Designing a nanobody against an IrrE N-terminal-like domain-containing protein

The target, an IrrE N-terminal-like domain-containing protein, had this sequence: MIRQRFILSKYDWNCMVYYAVDTYYTEEILDYMHSIGCDGNMLRTAYDNINSGNLNTGVTYSNFGTRETVMVIALTSSPKEFAKSWRHECGHMATHICQALGIDPYGEEIQYIGDDIVEKTWEYAKSLLCECDCCKNKVKHLIR

The starting nanobody, numbered sequentially along its chain, was: EVQLVESGGGLVQAGGSLRLSCVASGITLSGSLMAWYRQPPGNERDWVATIARRSPYYADSVKGRFTVSRDNAKNTLYLQMNSLEPEDTATYYCWDNDKRIWGQGTLVTVSS

Folding the sequences together gives this model.
């Protein structure tokens, strides 16, 4: 599992991203989600998703009050499936930021939020978008 | 038949303590995500606490007062409730997330 923290400074928004997640990491991720306010049925739903063992899935939880997000991208069956999962979860985070800050989700700003998330996550995501031996080896070193 | 049976409920004064038990039969609790919920009179069922394989999680209203634990040898889930308040009055239910089953509930009444 790869772990990344970043801040979207324009929005004072804190994000934790977990990449290449399998069931071994379920409780580490639940611990973090709970620490930022995920509880009850939301925590149970996150458990079901993360602990399912299903490929090509993900979870995004945000605490609007504290401006915090956890993004979880499970193991994927191909770089194309990673691109889809990554785009999908980034879309959730952008929507959550719009909801929390009263930004029109039908305007242009949600697109710029999405661009900022892509820029912040690119250095990790780019190695998961490729099947070459170089990128596979880089991913192996990052999972440590 | 697969069952969860709660016990340990009763009448207690504010500031008192109770320990609830949830005994499983026909299933093994080890490795399951287990939870306690409560239903106050005339209200929806509210989440209280969850225990995964090792880590416990608590609703803010009970954090520091309630402790969830599991004894795999006895196939039993526990809820230790300390510093009870009248707002804790509810029927308490055990939930096994992996099997998707509820217990029948045990009533807790906290008097002032």
């Amino acid at each position: 599992m790869i772990r990344q923290r970043f801040i979207l400074s324009k929005y004072d928004w804190n994000c934790m991203v977990y990449y290449a997640v399998d069931t071994y990491y379920t409780e580490e991720i639940l611990d973090y989600m709970h620490s930022i306010g995920c509880d009850g049925n939301m925590l149970r739903t996150a458990y079901d998703n993360i602990n399912s063992g299903n490929l090509n899935t993900g979870v995004t939880y945000s605490n609007f009050g504290t401006r915090e997000t956890v993004m979880v991208i499970a193991l994927t069956s191909s770089p194309k499936e990673f691109a889809k999962s990554w785009r999908h979860e980034c879309g959730h985070m952008a929507t959550h930021i719009c909801q929390a800050l009263g930004i029109d989700p039908y305007g242009e700003e949600i697109q710029y939020i999405g661009d900022d998330i892509v820029e912040k996550t690119w250095e990790y995501a780019k190695s998961l978008l490729c099947e070459c031996d170089c990128c596979k080896n880089k991913v192996k070193h990052l999972i440590r | 038949e697969v069952q969860l049976v709660e016990s340990g409920g009763g009448l207690v004064q504010a500031g008192g303590s109770l320990r609830l038990s949830c005994v499983a039969s026909g299933i093994t609790l080890s490795g399951s995500l287990m939870a306690w919920y409560r239903q106050p009179p005339g209200n929806e069922r509210d989440w209280v606490a969850t225990i995964a394989r090792r880590s416990p999680y608590y609703a803010d209203s009970v954090k520091g007062r309630f402790t969830v634990s599991r004894d795999n040898a006895k196939n039993t889930l526990y809820l230790q409730m300390n510093s009870l308040e009248p707002e804790d009055t509810a029927t308490y239910y055990c939930w096994d997330n992996d099997k998707r089953i509820w217990g029948q509930g045990t009533l807790v009444t906290v008097s002032s």

All structures and binding effects described here were predicted by computer, not measured in a laboratory.

The first trial made the binder replacements S32->R, R54->K and N97->Q, which improved predicted affinity. In CDR3, Q97 kept asparagine's contacts with the target's R44 and D48 and added packing against Y47 and D48, plausibly through its longer reach. K54 kept a backbone hydrogen bond to the target's E27 but lost its packing there, and neither residue at position 32 made steady contact. Credit could not be assigned, and all three were carried forward.

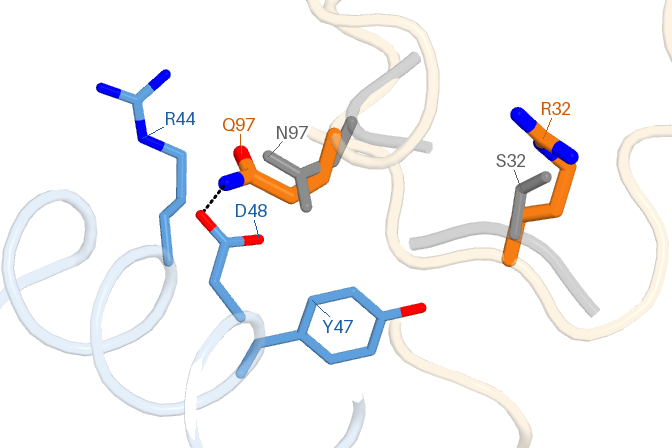
Binder replacements N97->Q and S32->R with target R44, Y47 and D48; old side chains are gray, new ones orange and target residues blue. Only one of the repeated predictions is pictured each time, with dashes for its possible hydrogen bonds; the description keeps to bonds found in a majority of the models.

The second trial, A52->L and S55->N in CDR2, was a computed improvement on the best design so far. Alanine had touched only the target's E27, while leucine also reached Y47, probably covering more of the helical surface. N55 still hydrogen-bonded to target E27 and D31. Three backbone hydrogen bonds to E27 disappeared, but the binder's R53 gained a salt bridge with it. Both replacements stayed.

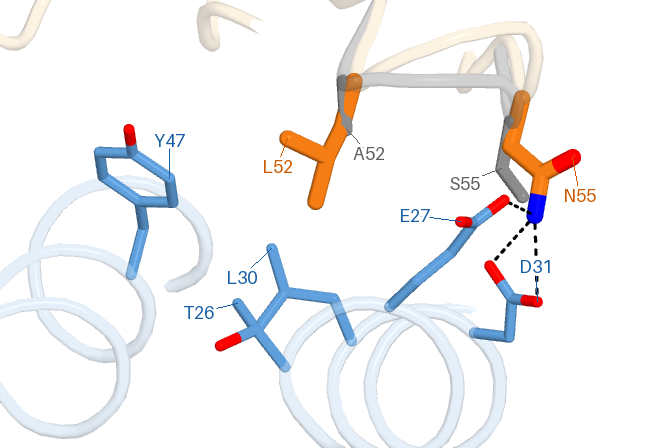
Binder S55->N and A52->L beside target E27, D31 and Y47.

With L33->S, Y58->S and D98->S, the third trial was predicted to bind far worse. The binder's L33 and D98 had packed against the target's Y47, D98 also hydrogen-bonding to it, and Y58 had made a backbone hydrogen bond to target H34. Serines may have left Y47 poorly covered, but no reliable complex emerged to show this. All were dropped.

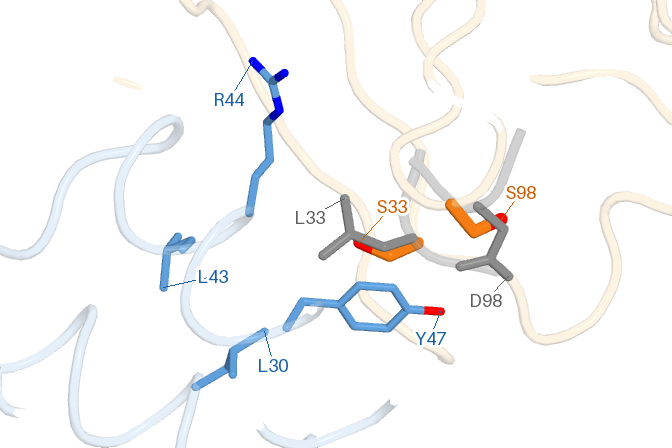
Binder L33->S and D98->S, overlaid on the earlier pose, near target R44 and Y47.

In the fourth trial, R32->S, N55->S and Y57->F gave a tighter predicted hold on the target. F57 kept tyrosine's packing against target L30, D31, H34 and L43 without its hydrogen bond to D31, suggesting that the ring mattered more than the hydroxyl. The restored S55 regained a backbone hydrogen bond to target E27 and lost the bond to D31, while S32 only grazed Y47. This became the best design so far.

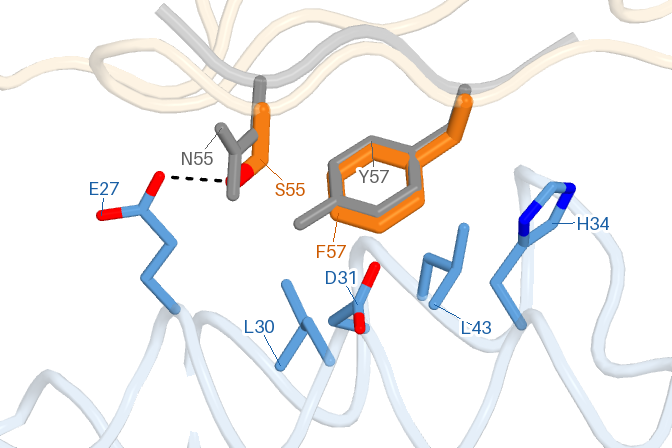
Binder Y57->F and N55->S with target E27, L30, D31, H34 and L43.

The fifth trial, L52->E and R53->K, greatly weakened predicted affinity. L52 had rested against the target's T26, E27 and Y47, and R53 had formed the salt bridge to E27. The variant could not be placed with confidence. Glutamate may have been repelled by E27, and lysine, though positive, may not have reproduced arginine's geometry. Neither was kept.

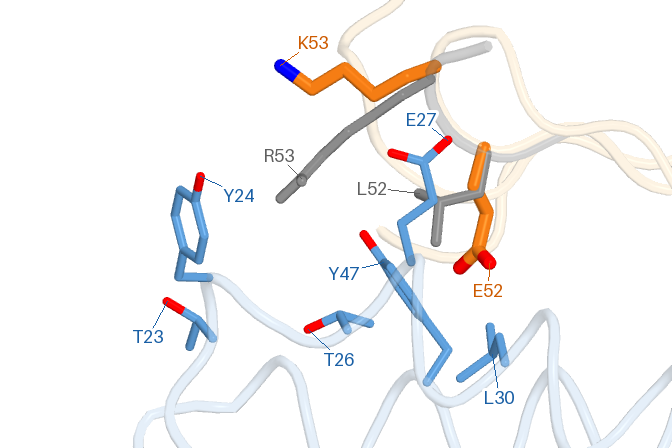
Binder L52->E and R53->K, overlaid on the earlier pose, near target T26, E27 and Y47.

The sixth trial, L33->F, Y58->F and R100->K, was a computed regression from the best design so far. Yet F33 extended leucine's contact with target Y47 to L30, L43 and R44, F58 made a backbone hydrogen bond to H34, and K100 preserved the salt bridge to D48. These contacts did not explain the decline, and the replacements were set aside.

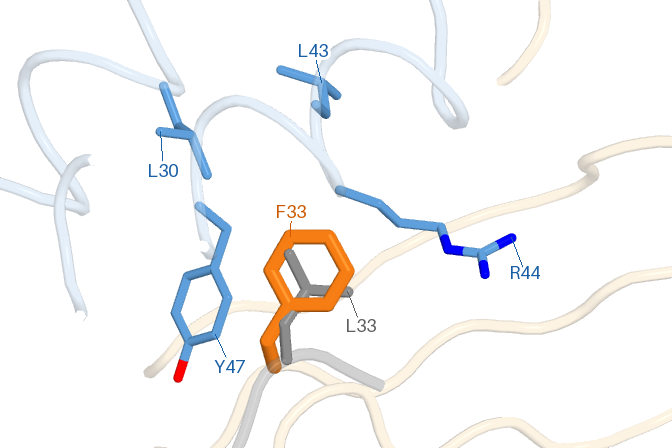
Binder L33->F among target L30, L43, R44 and Y47.

With G31->M, L33->Y and S55->H, the seventh trial was expected to bind much worse. M31 lost glycine's backbone hydrogen bond to the target's Y47, and H55 traded target E27 for D31. Y33 added packing against target R44, but the binder's framework residue Y37 lost its hydrogen bonds to N41 and R44 and its packing on R44. The larger side chains may have shifted the binder, and none was retained.

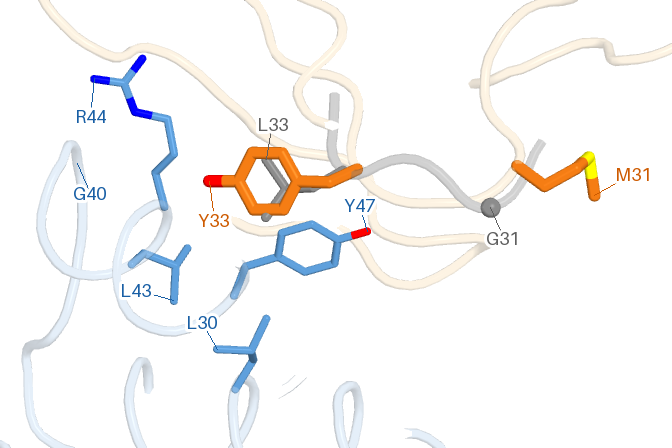
Binder L33->Y and G31->M near target L43, R44 and Y47.

In the eighth trial, R53->N and F57->L left the modelled hold on the target far weaker. No trustworthy arrangement was found. Neutral asparagine could not replace the salt bridge to target E27, and leucine, although hydrophobic, may have lacked the broad face that phenylalanine laid against L30, D31, H34 and L43. Both were discarded.

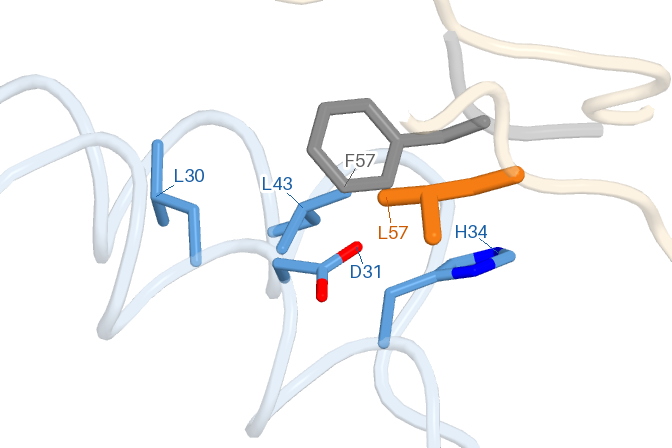
Binder F57->L beside target L30, D31, H34 and L43.

The ninth trial, L33->F, K54->Y and F57->S, sharply lowered predicted affinity. The binding position became uncertain. K54 had only brushed the target's E27, and F33 had been accommodated in an earlier complex, so losing the ring at 57 was a plausible but unproven cause. None was carried forward.

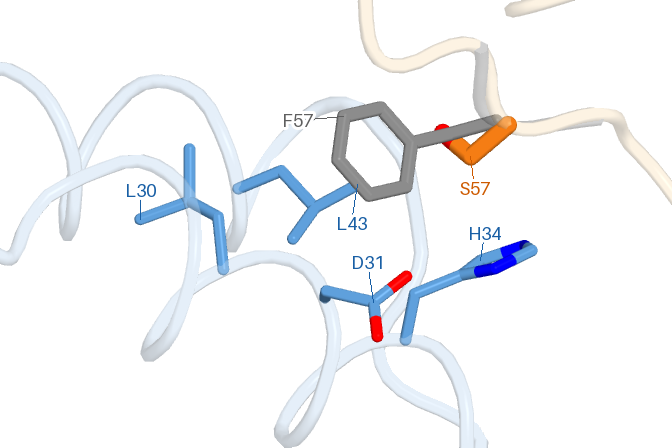
Binder F57->S, overlaid on the earlier pose, with target L30, D31, H34 and L43.

The tenth trial, L33->F and Q97->N, fell far behind the best design so far in the predictions. N97 kept its hydrogen bond to target D48 but lacked glutamine's bond to R44 and packing against Y47. F33 touched R44 and Y47, while the binder's Y37 again lost its contacts with target N41 and R44. A larger residue at 33 and a shorter one at 97 may together have unsettled the contacts around R44. The pair was dropped.

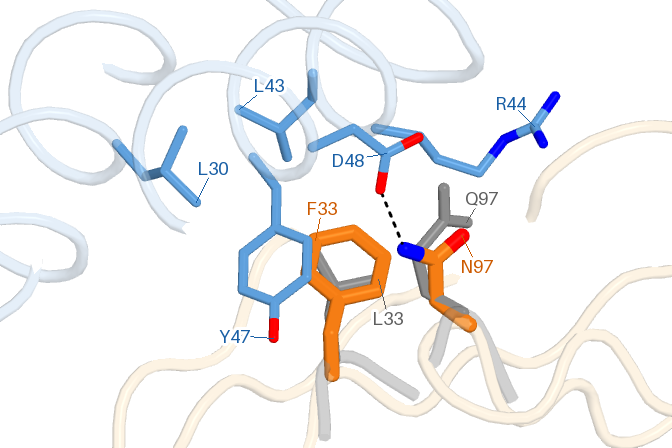
Binder Q97->N and L33->F near target R44, Y47 and D48.

With L33->W, W95->N and D98->S, the eleventh trial was predicted to bind far worse. W95 had packed against the target's R44, and L33 and D98 against Y47. The replacements therefore altered the partners of two central target residues at once, though without a dependable model their effects could not be separated. None stayed.

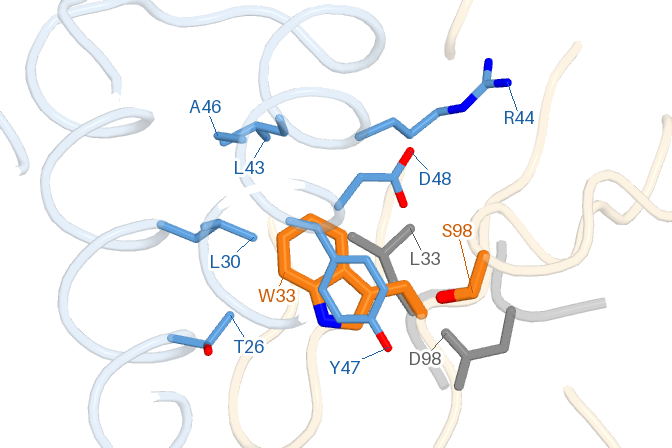
Binder L33->W and D98->S, overlaid on the earlier pose, near target R44 and Y47.

In the twelfth trial, L33->R, R53->Q and Q97->F made the expected hold much weaker. Again no convincing complex formed. Glutamine lacked the charge to pair with target E27, phenylalanine could not hydrogen-bond through its side chain to R44 or D48, and R33 may have brought positive charge too near the target's R44. All were rejected.

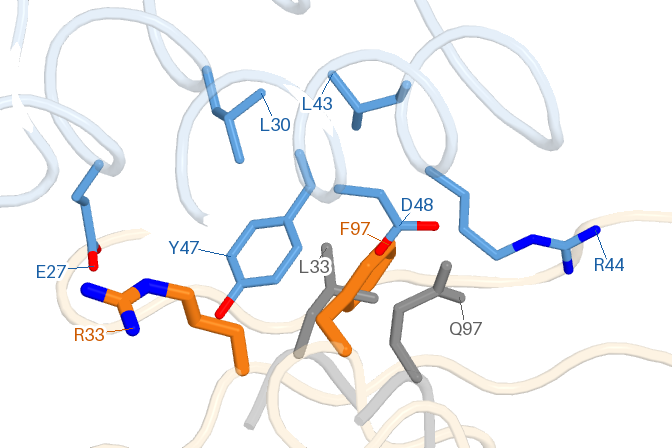
Binder Q97->F and L33->R with target E27, R44, Y47 and D48.

The thirteenth trial, L52->V, R53->G and S55->L, weakened predicted affinity. V52 touched target L30 and Y47 but no longer T26 or E27, G53 lost the salt bridge to E27, and L55 packed against E27 and D31 without hydrogen bonds. Gains by the binder's L33 at Y47 and Q97 at D48 apparently did not offset the loosened grip on E27. The replacements were not kept.

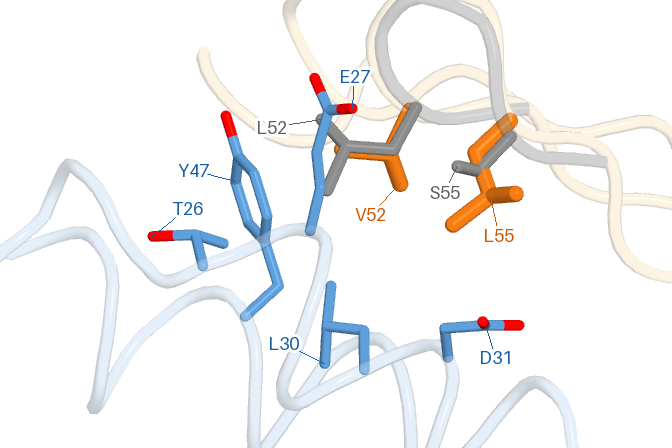
Binder L52->V and S55->L beside target E27, L30, D31 and Y47.

The fourteenth trial, L52->N, S55->N and F57->Q, was a large computed step back from the best design so far. Its placement was unreliable. N55 had been tolerated earlier, so suspicion fell on the polar amides at 52 and 57, where nonpolar side chains had covered the target's Y47, L30 and L43. All three were dropped.

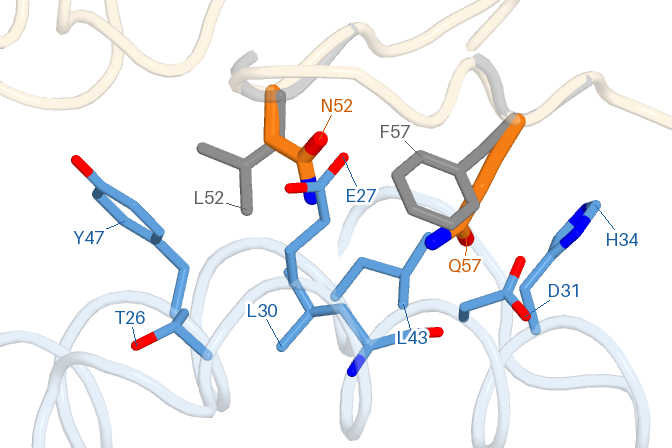
Binder F57->Q and L52->N, overlaid on the earlier pose, near target L30, L43 and Y47.

With L33->Y, L52->R and Y58->A, the fifteenth trial was expected to bind far worse. No credible complex resulted. Y58 had scarcely touched the target's H34, whereas both leucines had packed against Y47, so bulkier, more polar side chains may have fitted poorly there. None was adopted.

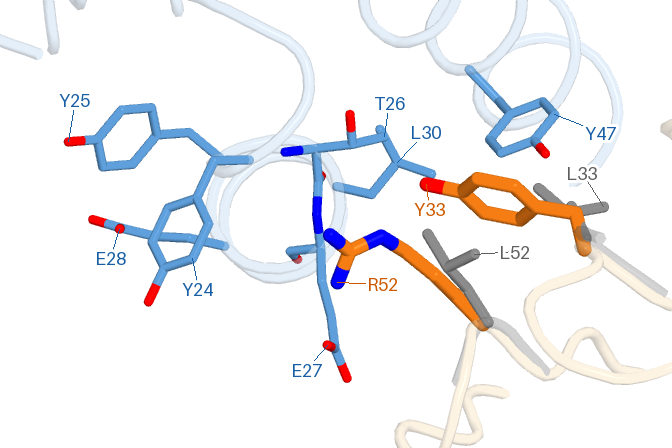
Binder L33->Y and L52->R, overlaid on the earlier pose, near target E27, L30 and Y47.

The best design overall came from the fourth trial, carrying A52->L, R54->K, Y57->F and N97->Q relative to the start. It had a confidently modelled interface and was predicted to bind far better than the starting nanobody.

Its sequence was: EVQLVESGGGLVQAGGSLRLSCVASGITLSGSLMAWYRQPPGNERDWVATILRKSPFYADSVKGRFTVSRDNAKNTLYLQMNSLEPEDTATYYCWDQDKRIWGQGTLVTVSS

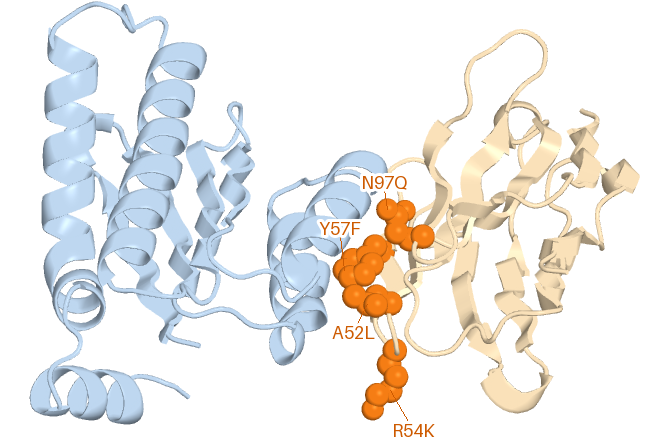
The final complex, with the target pale blue, the binder pale orange and side chains differing from the start as orange spheres.

Because replacements always came in groups, the lessons for individual positions remained inferences. The predictions favored binder leucines at 33 and 52 against the target's Y47, supported by hydrogen bonds from G31 and D98, and an aromatic ring at 57 over target L30, D31, H34 and L43. The target's E27 was best met by the binder's positive R53 and small, hydrogen-bonding S55. Around target R44 and D48, the favored binder used glutamine at 97, aromatic Y37 and W95, and a salt bridge from R100, while its W47 covered target D39, G40 and L43. The predictions argued against moving away from leucine at 33, putting polar or charged side chains at 52, losing the ring at 57, or giving up arginine at 53.